Fitting a nanobody to a Bacillales terminase

How can a binder cover exposed hydrophobic side chains while satisfying the charges around them? This site on a terminase from Bacillales poses that problem: its N-terminal segment and neighbouring helices mix valine, leucine and isoleucine with acidic and basic residues. All structures and outcomes here are computed predictions, and none is an experimental measurement.

Target sequence: MAVRIKEIEKDLIARHADDPIKLSKVHRYIRFLKIDISCDKDIDKDGTTIEIENGSQRFLKQHPAVATKLAISKEIEKLEDALGIKNDTPAPSAPSSTVDDKGRTSLI

Starting nanobody: QVQLQESGGGLVQAGGSLRLSCTTSGFLSRTSVISWFRQAPGEEREFVGAIFLIISPTDYADSVKGRFTISRDNAKNTFYLQMNSLKTEDTAVYYCAKARLKLDDDDPPGPIYWGQGTQVTVSS

Structure prediction before any mutation:
Amino acid sequence: MAVRIKEIEKDLIARHADDPIKLSKVHRYIRFLKIDISCDKDIDKDGTTIEIENGSQRFLKQHPAVATKLAISKEIEKLEDALGIKNDTPAPSAPSSTVDDKGRTSLI
Amino acid sequence: QVQLQESGGGLVQAGGSLRLSCTTSGFLSRTSVISWFRQAPGEEREFVGAIFLIISPTDYADSVKGRFTISRDNAKNTFYLQMNSLKTEDTAVYYCAKARLKLDDDDPPGPIYWGQGTQVTVSS
Repeated sequence: MAVRIKEIEKDLIARHADDPIKLSKVHRYIRFLKIDISCDKDIDKDGTTIEIENGSQRFLKQHPAVATKLAISKEIEKLEDALGIKNDTPAPSAPSSTVDDKGRTSLI
Repeated sequence: QVQLQESGGGLVQAGGSLRLSCTTSGFLSRTSVISWFRQAPGEEREFVGAIFLIISPTDYADSVKGRFTISRDNAKNTFYLQMNSLKTEDTAVYYCAKARLKLDDDDPPGPIYWGQGTQVTVSS
């Protein structure tokens, strides 16, 4: 039942086994995913705001993990594009018919 | 808040096929995992299979491998469980669930969001 990040890593490594540039991107992508998950765990524990102390006063501040997630989000998207994850669409299930329509060019 | 709604359950004869749907609403993170579980009367909830949102590796319980297939409709945030060669022991309430991907084996599980369940009855 446990679904772990190492299953994702294994599949991505296998997909790009012959491409050392893509493999480097896979390793970086996995590192960013681990950071993203760790941030979510911290937010689940502490909420999106935390109380901090400055001298004798206390005030609310955005949880640092929120900022970290935002900062890495663009890099994660770039890596997904480079690794073809957003374009990795399974073949459609056989719809109501076997017909291929001229309006659909497969760009798989 | 994520909502999950199963549909497609019903009565089917042994050897037959049935396709369940799980429609998700709300936000799905790239680190989400959609899973199917089932629960027969008097038994604990049992894992059936899972699909990752990032890529489409699937993982299945041994009891259903080769007979059940999980797939995704990216356009509609809908996930399917295709069940073929059904057996009477497949009779159960089927649930879809959403969870967060685990960092490693020692990572405690995050919250799990469950659907309401759909009954599948396989008659002899």

Numbering is sequential along each chain and follows no antibody scheme. Substitutions are always in the nanobody. Each mutant is made from and compared with the baseline, the best design so far, and its substitutions carry forward only if it becomes the new baseline.

1. What follows from T31M and L101V, when T31 in CDR1 rests on target I37 and L101 in CDR3 on target V3 and I8? The score is essentially unchanged, so the baseline stays. In a shifted pose, M31 adds target L33 and V101 meets target R4, I5 and I37. These contacts may be offset by losses, including the salt bridge from binder R30 to target E80.

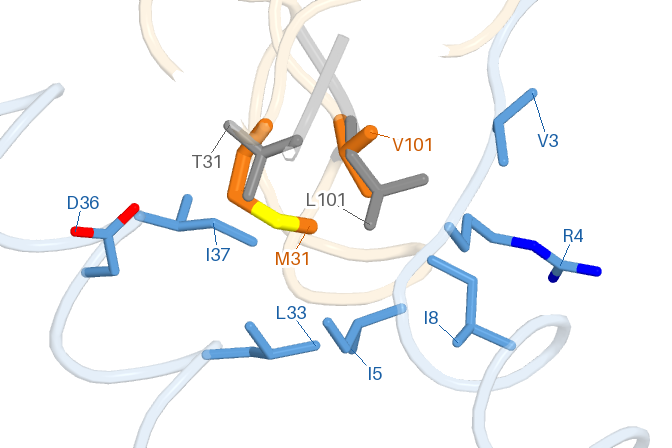
L101V and T31M are shown near target V3, I8, L33 and I37, with old side chains gray, new ones orange and target residues blue. Only one of the repeated predictions is pictured each time, with dashes for its possible hydrogen bonds; some don't hold up in repeat predictions, and the text doesn't count them.

2. R30 in CDR1 lies against target L33 and I76 and pairs with E80, while D107 in CDR3 pairs with target K41. What do R30V and D107T do? They are predicted to destabilize the complex. No reliable pose emerges, but removing the charges behind both salt bridges is a likely cause.

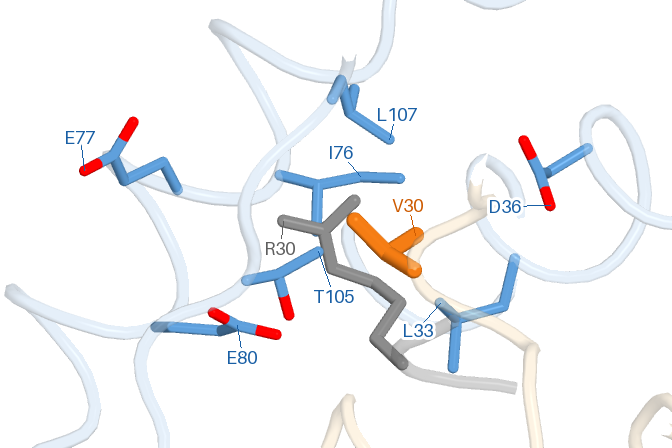
R30V is shown with target L33, I76 and E80.

3. How does a mutant with L53W, K102Y, P108E and P111I fare? L53 in CDR2 has no steady partner. In CDR3, K102 touches target A2 and R4 and makes backbone hydrogen bonds with V3 and I5, while P108 and P111 graze target K41 and D44. The mutant is inferior by the score. Its placement is uncertain, though losing the prolines may loosen the loop.

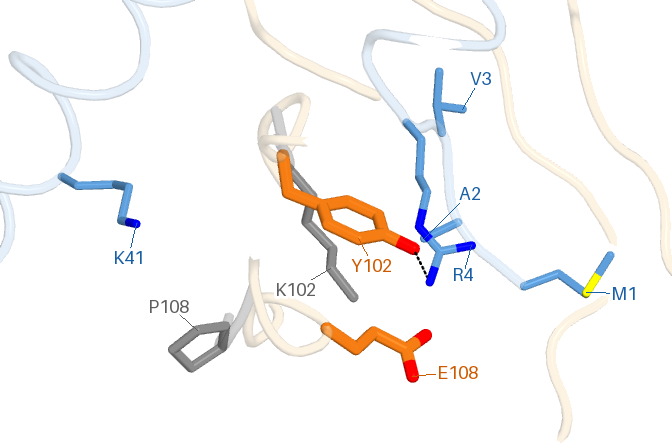
K102Y and P108E appear with target A2, V3, R4 and K41.

4. What happens with L101N and P111A, given that L101 sits against target V3 and I8 and P111 skims target D44? The predicted destabilization is large, with no dependable pose. Polar asparagine probably suits this hydrophobic patch poorly, although the lost proline may also contribute.

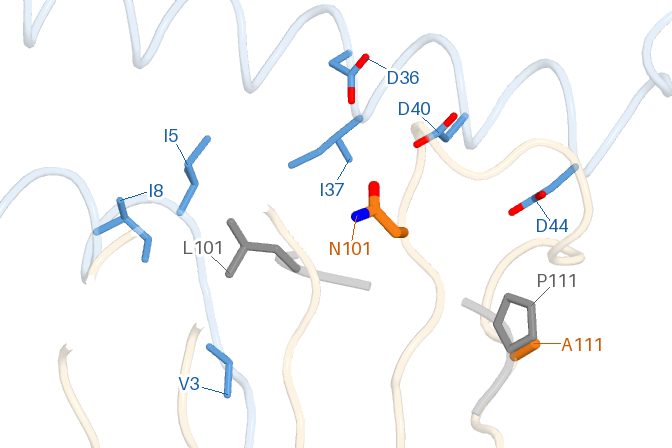
L101N and P111A are laid onto the earlier pose beside target V3, I8 and D44.

5. In CDR3, L103 contacts target K34 and I37, D105 pairs with target R4, and I112 brushes target M1; S56 in CDR2 grazes target R15. What comes of S56R, L103F, D105T and I112L? The result is inferior by the score, and its geometry is unresolved. Removing an acid and adding a base near target arginines may be unfavourable.

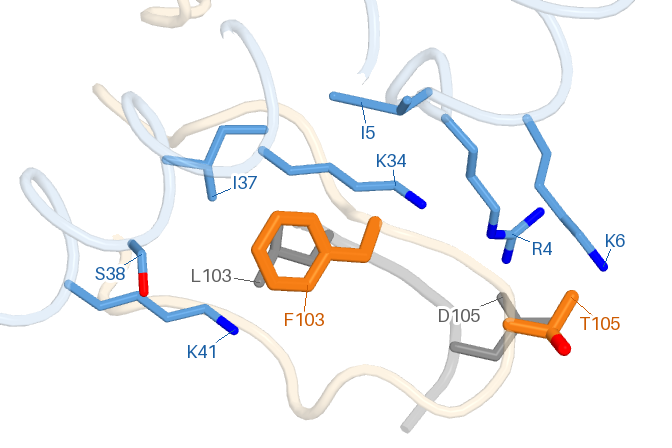
L103F and D105T are shown with target R4, K34 and I37.

6. What is the effect of R30G, I55L, R100E and D107G? Binder R30, R100 and D107 form salt bridges with target E80, D44 and K41, respectively, and I55 in CDR2 nestles among target I8, D11, L12 and R15. This mutant is far inferior by the score and cannot be placed reliably. Those charge pairs are no longer possible, and E100 may repel target D44.

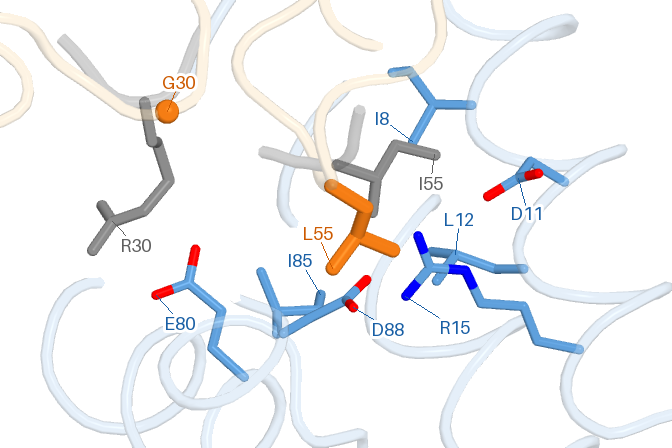
I55L and R30G are laid onto the earlier pose near target D11, L12, R15 and E80.

7. Neither P57 in CDR2 nor A99 in CDR3 touches the target steadily, so what do P57Y and A99Q change? They are predicted to stabilize the complex, and this mutant becomes the baseline. The pose shifts, with Y57 lying against target E7 and Q99 just reaching target V3. Added coverage may help, but some other contacts disappear and neither substitution is tested alone.

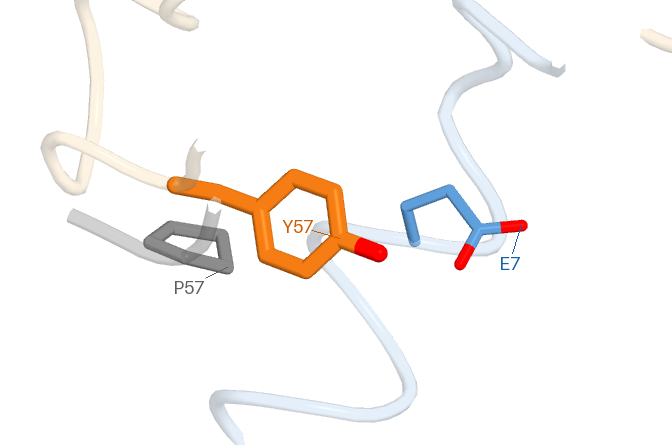
P57Y is shown beside target E7.

8. L103 leans on target K34 and I37, while binder S56, D104 and P111 only graze the target, at D88 and T89, at R4, and at D44. How do S56P, L103Y, D104K and P111G compare? They are predicted to destabilize the complex greatly. With no trustworthy pose, altered loop shapes and a new positive charge near target R4 are only possible explanations.

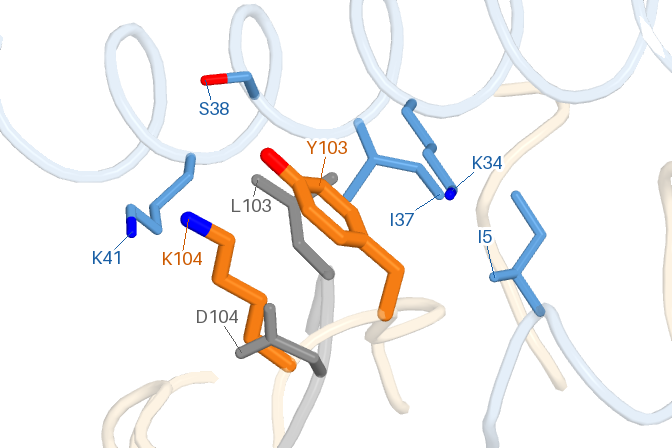
L103Y and D104K appear with target K34, I37, S38 and K41.

9. What results from V33L, F52M, S56E and R100N? V33 in CDR1 touches target V3, and F52 in CDR2 covers target V3, E7 and I8. S56 skims target D88 and T89, while R100 contacts target K41 and pairs with D44. The mutant is inferior by the score. In a shifted pose, L33 keeps target V3, M52 keeps only target I8, E56 brushes target R15 and N100 has no steady partner. The lost salt bridge is a plausible cost.

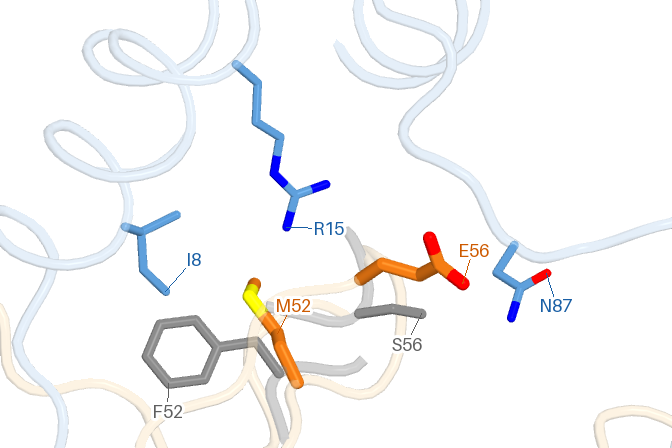
F52M and S56E are shown near target I8 and R15, with the old binder laid onto the new pose.

10. With R30 on target I76 and E80, and Y57 on target E7, what do R30N and Y57R bring? The complex is predicted to be destabilized. The pose moves, N30 hydrogen-bonds to target E80, and R57 finds no lasting contact. A neutral amide may hold glutamate less well than arginine does, though losing the tyrosine could also matter.

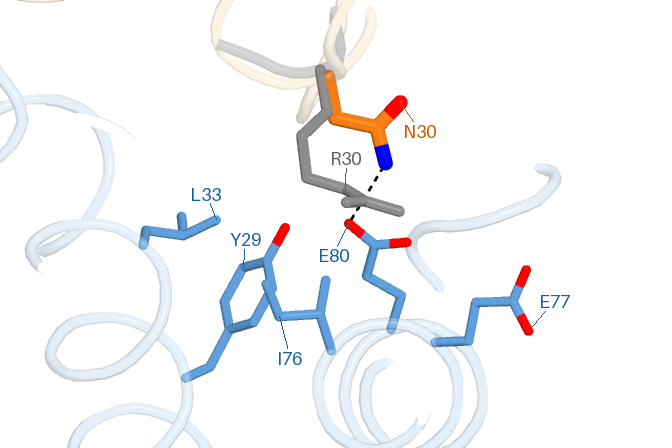
R30N is shown with target I76, E77 and E80.

11. What about R30K and L103V, where R30 meets target I76 and E80 and L103 meets target K34 and I37? The mutant is about level by the score, and the baseline stays. K30 retains the salt bridge and V103 retains leucine's partners, suggesting that charge and packing matter more here than exact side-chain identity.

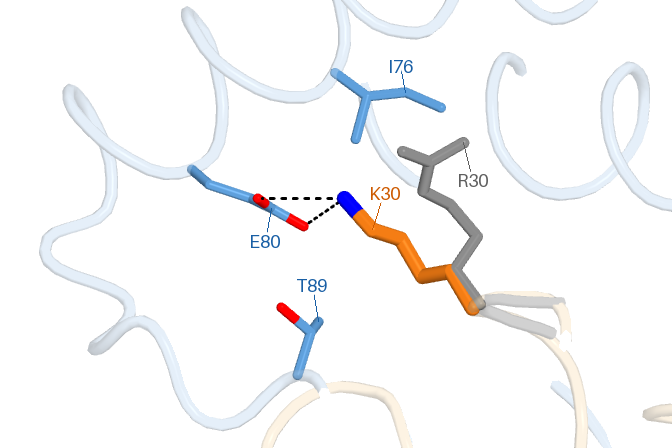
R30K appears near target I76 and E80, with the old binder laid onto the new pose.

12. I54 in CDR2 sits among target I8, Y29 and L33, and L103 against target K34 and I37. How do I54Y and L103Q fare? Predicted stability is about the same, leaving the baseline in place. Y54 instead meets target E80, N87 and T89. Q103 keeps target I37 and hydrogen-bonds to target S38, K41 and the K34 backbone. New interactions appear to balance those given up.

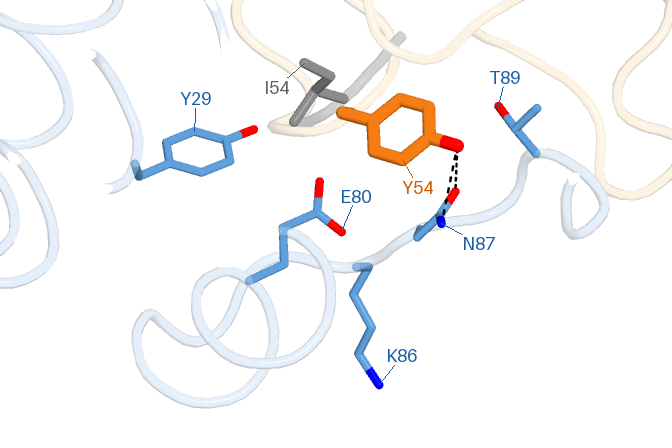
I54Y appears with target Y29, E80, N87 and T89, with the old binder laid onto the new pose.

13. What do R30V, S56T, D105W and D107Y produce? Binder R30, D105 and D107 pair with target E80, R4 and K41, and S56 lightly touches target D88 and T89. The mutant is far inferior by the score. No clear pose is available, but hydrophobic bulk seems a poor replacement for these charge pairs.

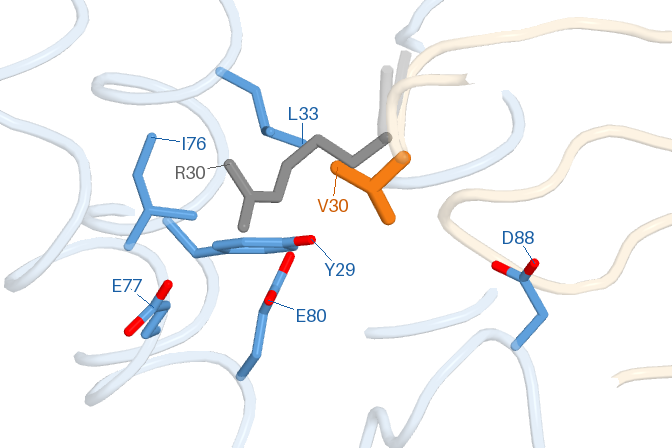
R30V is laid onto the earlier pose near target L33, I76 and E80.

14. L101 now contacts target I8 and I37, and L103 target K34 and I37. What follows from L101H and L103V? They are predicted to destabilize the complex, leaving its arrangement uncertain. Since V103 is tolerated in mutant 11, suspicion falls on the more polar histidine in a hydrophobic setting.

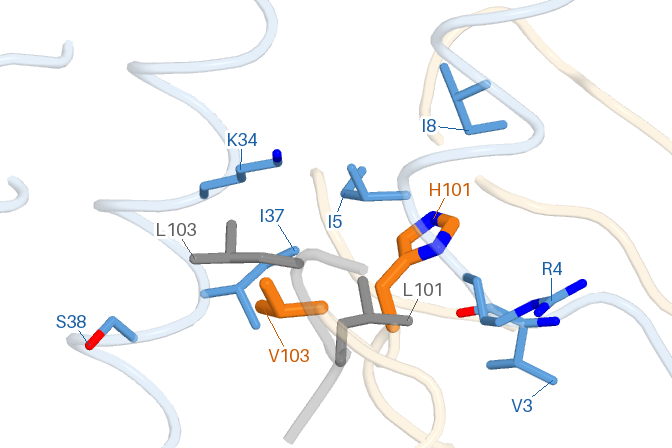
L101H and L103V are shown with target V3, I8, K34 and I37.

15. What happens when CDR2 takes F52A, L53S, I55L and Y57P together? F52 covers target V3, E7 and I8, L53 has no steady partner, I55 touches target I8, D11 and I85, and Y57 meets target E7. The mutant is superior by the score and becomes the baseline. A52 keeps target V3, S53 grazes target D88 and T89, L55 contacts target D11, L12, R15 and I85, and P57 reaches target I8. The pose shifts, and binder L101 gains target V3, R4 and I5. Removing the aromatic rings may permit a better fit, but the credit belongs to the set.

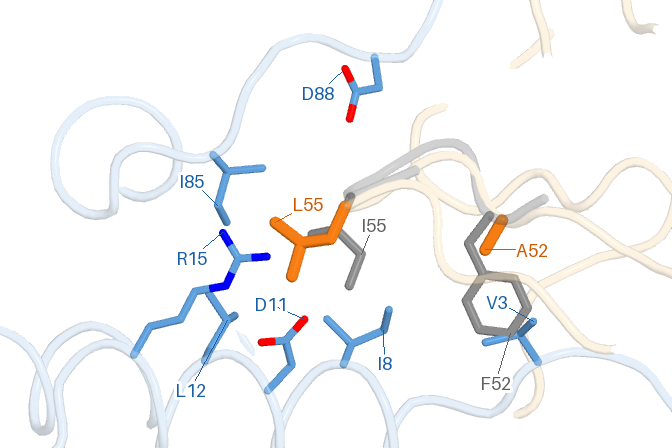
I55L and F52A appear with target V3, D11, L12, R15 and I85.

16. I54 touches target I8 and L33, L103 touches target K34 and I37, and D105 and D107 pair with target R4 and K41. What comes of I54F, L103W, D105Y and D107R? A large destabilization is predicted, without a credible pose. The rings may crowd the interface, both acids are gone, and R107 could repel target K41.

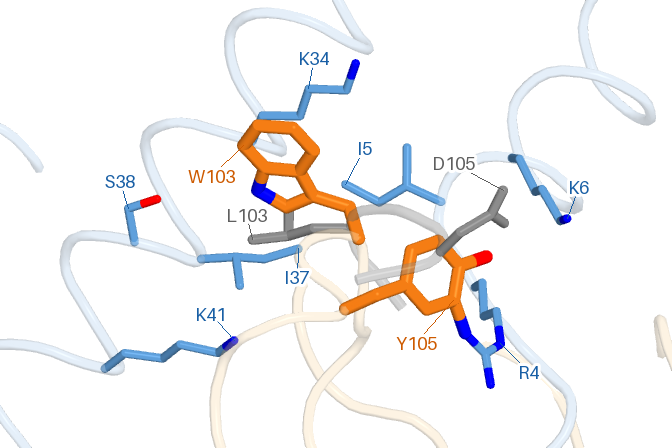
L103W and D105Y are shown with target R4, K6, K34 and I37.

17. How do the charge reversals R30E and K102D play out? R30 meets target I76 and E80, while K102 touches target A2 and R4 and hydrogen-bonds to the backbone of V3 and I5. The mutant is inferior by the score. D102 preserves the backbone bonds and the contact with target R4, whereas E30 lies close to target E80, making repulsion the likelier cause.

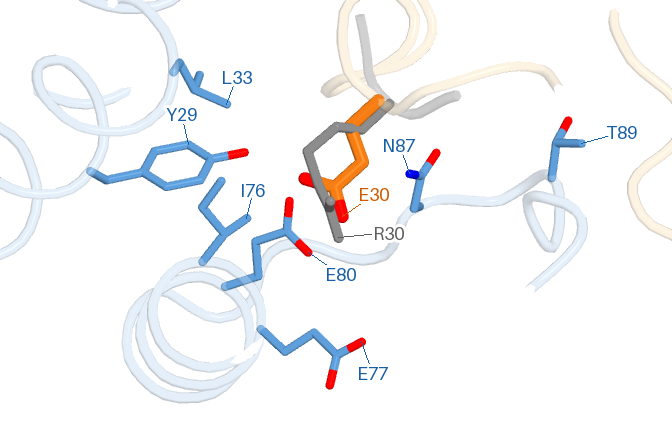
R30E appears with target I76, E77 and E80.

18. In CDR2, S53 skims target D88 and T89, and D59 skims target M1. What do S53L and D59Y do? They are predicted to stabilize the complex, giving a new baseline. The pose adjusts, L53 has no steady contact, and Y59 lies across target V3 and E7. The ring's packing is a plausible reason, although an indirect effect of L53 cannot be excluded.

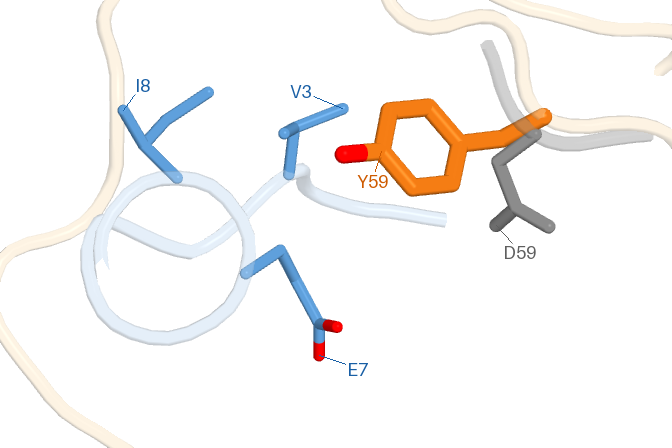
D59Y is shown near target V3, E7 and I8, with the old binder laid onto the new pose.

Mutant 18 ranks highest in the series. It is far superior to the start by the score, and its interface is predicted with moderate confidence. Because positions 53 and 57 return to their starting residues, its net substitutions are F52A, I55L, D59Y and A99Q.

Final nanobody: QVQLQESGGGLVQAGGSLRLSCTTSGFLSRTSVISWFRQAPGEEREFVGAIALILSPTYYADSVKGRFTISRDNAKNTFYLQMNSLKTEDTAVYYCAKQRLKLDDDDPPGPIYWGQGTQVTVSS

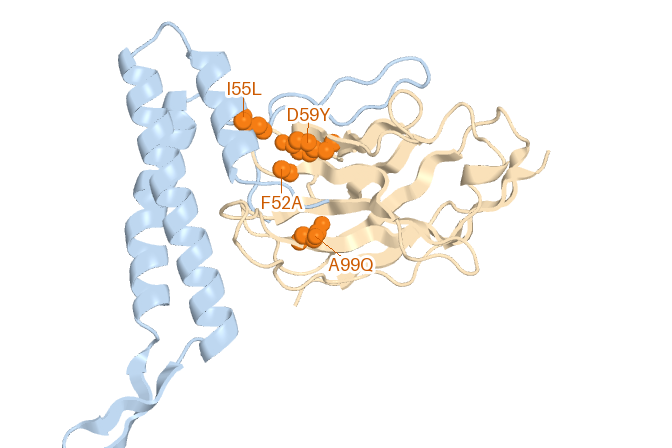
The whole final complex shows the target in pale blue, the binder in pale orange and side chains that differ from the start as orange spheres.

What does this target want from a binder? Every mutant combines substitutions, so preferences at single positions remain inferences. The predictions favor a hydrophobic centre, with an aliphatic residue at binder position 101 against target V3 and I8. In CDR2 they favor a combination of small A52, I54 on target I8 and L33, L55 beside target L12 and I85, and Y59 over target V3 and E7. Binder position 102 supplies backbone hydrogen bonds to target V3 and I5, while position 103 accommodates leucine, valine or glutamine against target I37.

Around that centre, the predictions favor complementary charges: arginine or lysine at 30 for target E80, arginine at 100 for target D44, aspartate at 105 for target R4 and K6, and aspartate at 107 for target K41. They disfavor mutants that remove or reverse these charges, put a polar residue at 101, place an aromatic ring at 103 or replace P111 in CDR3.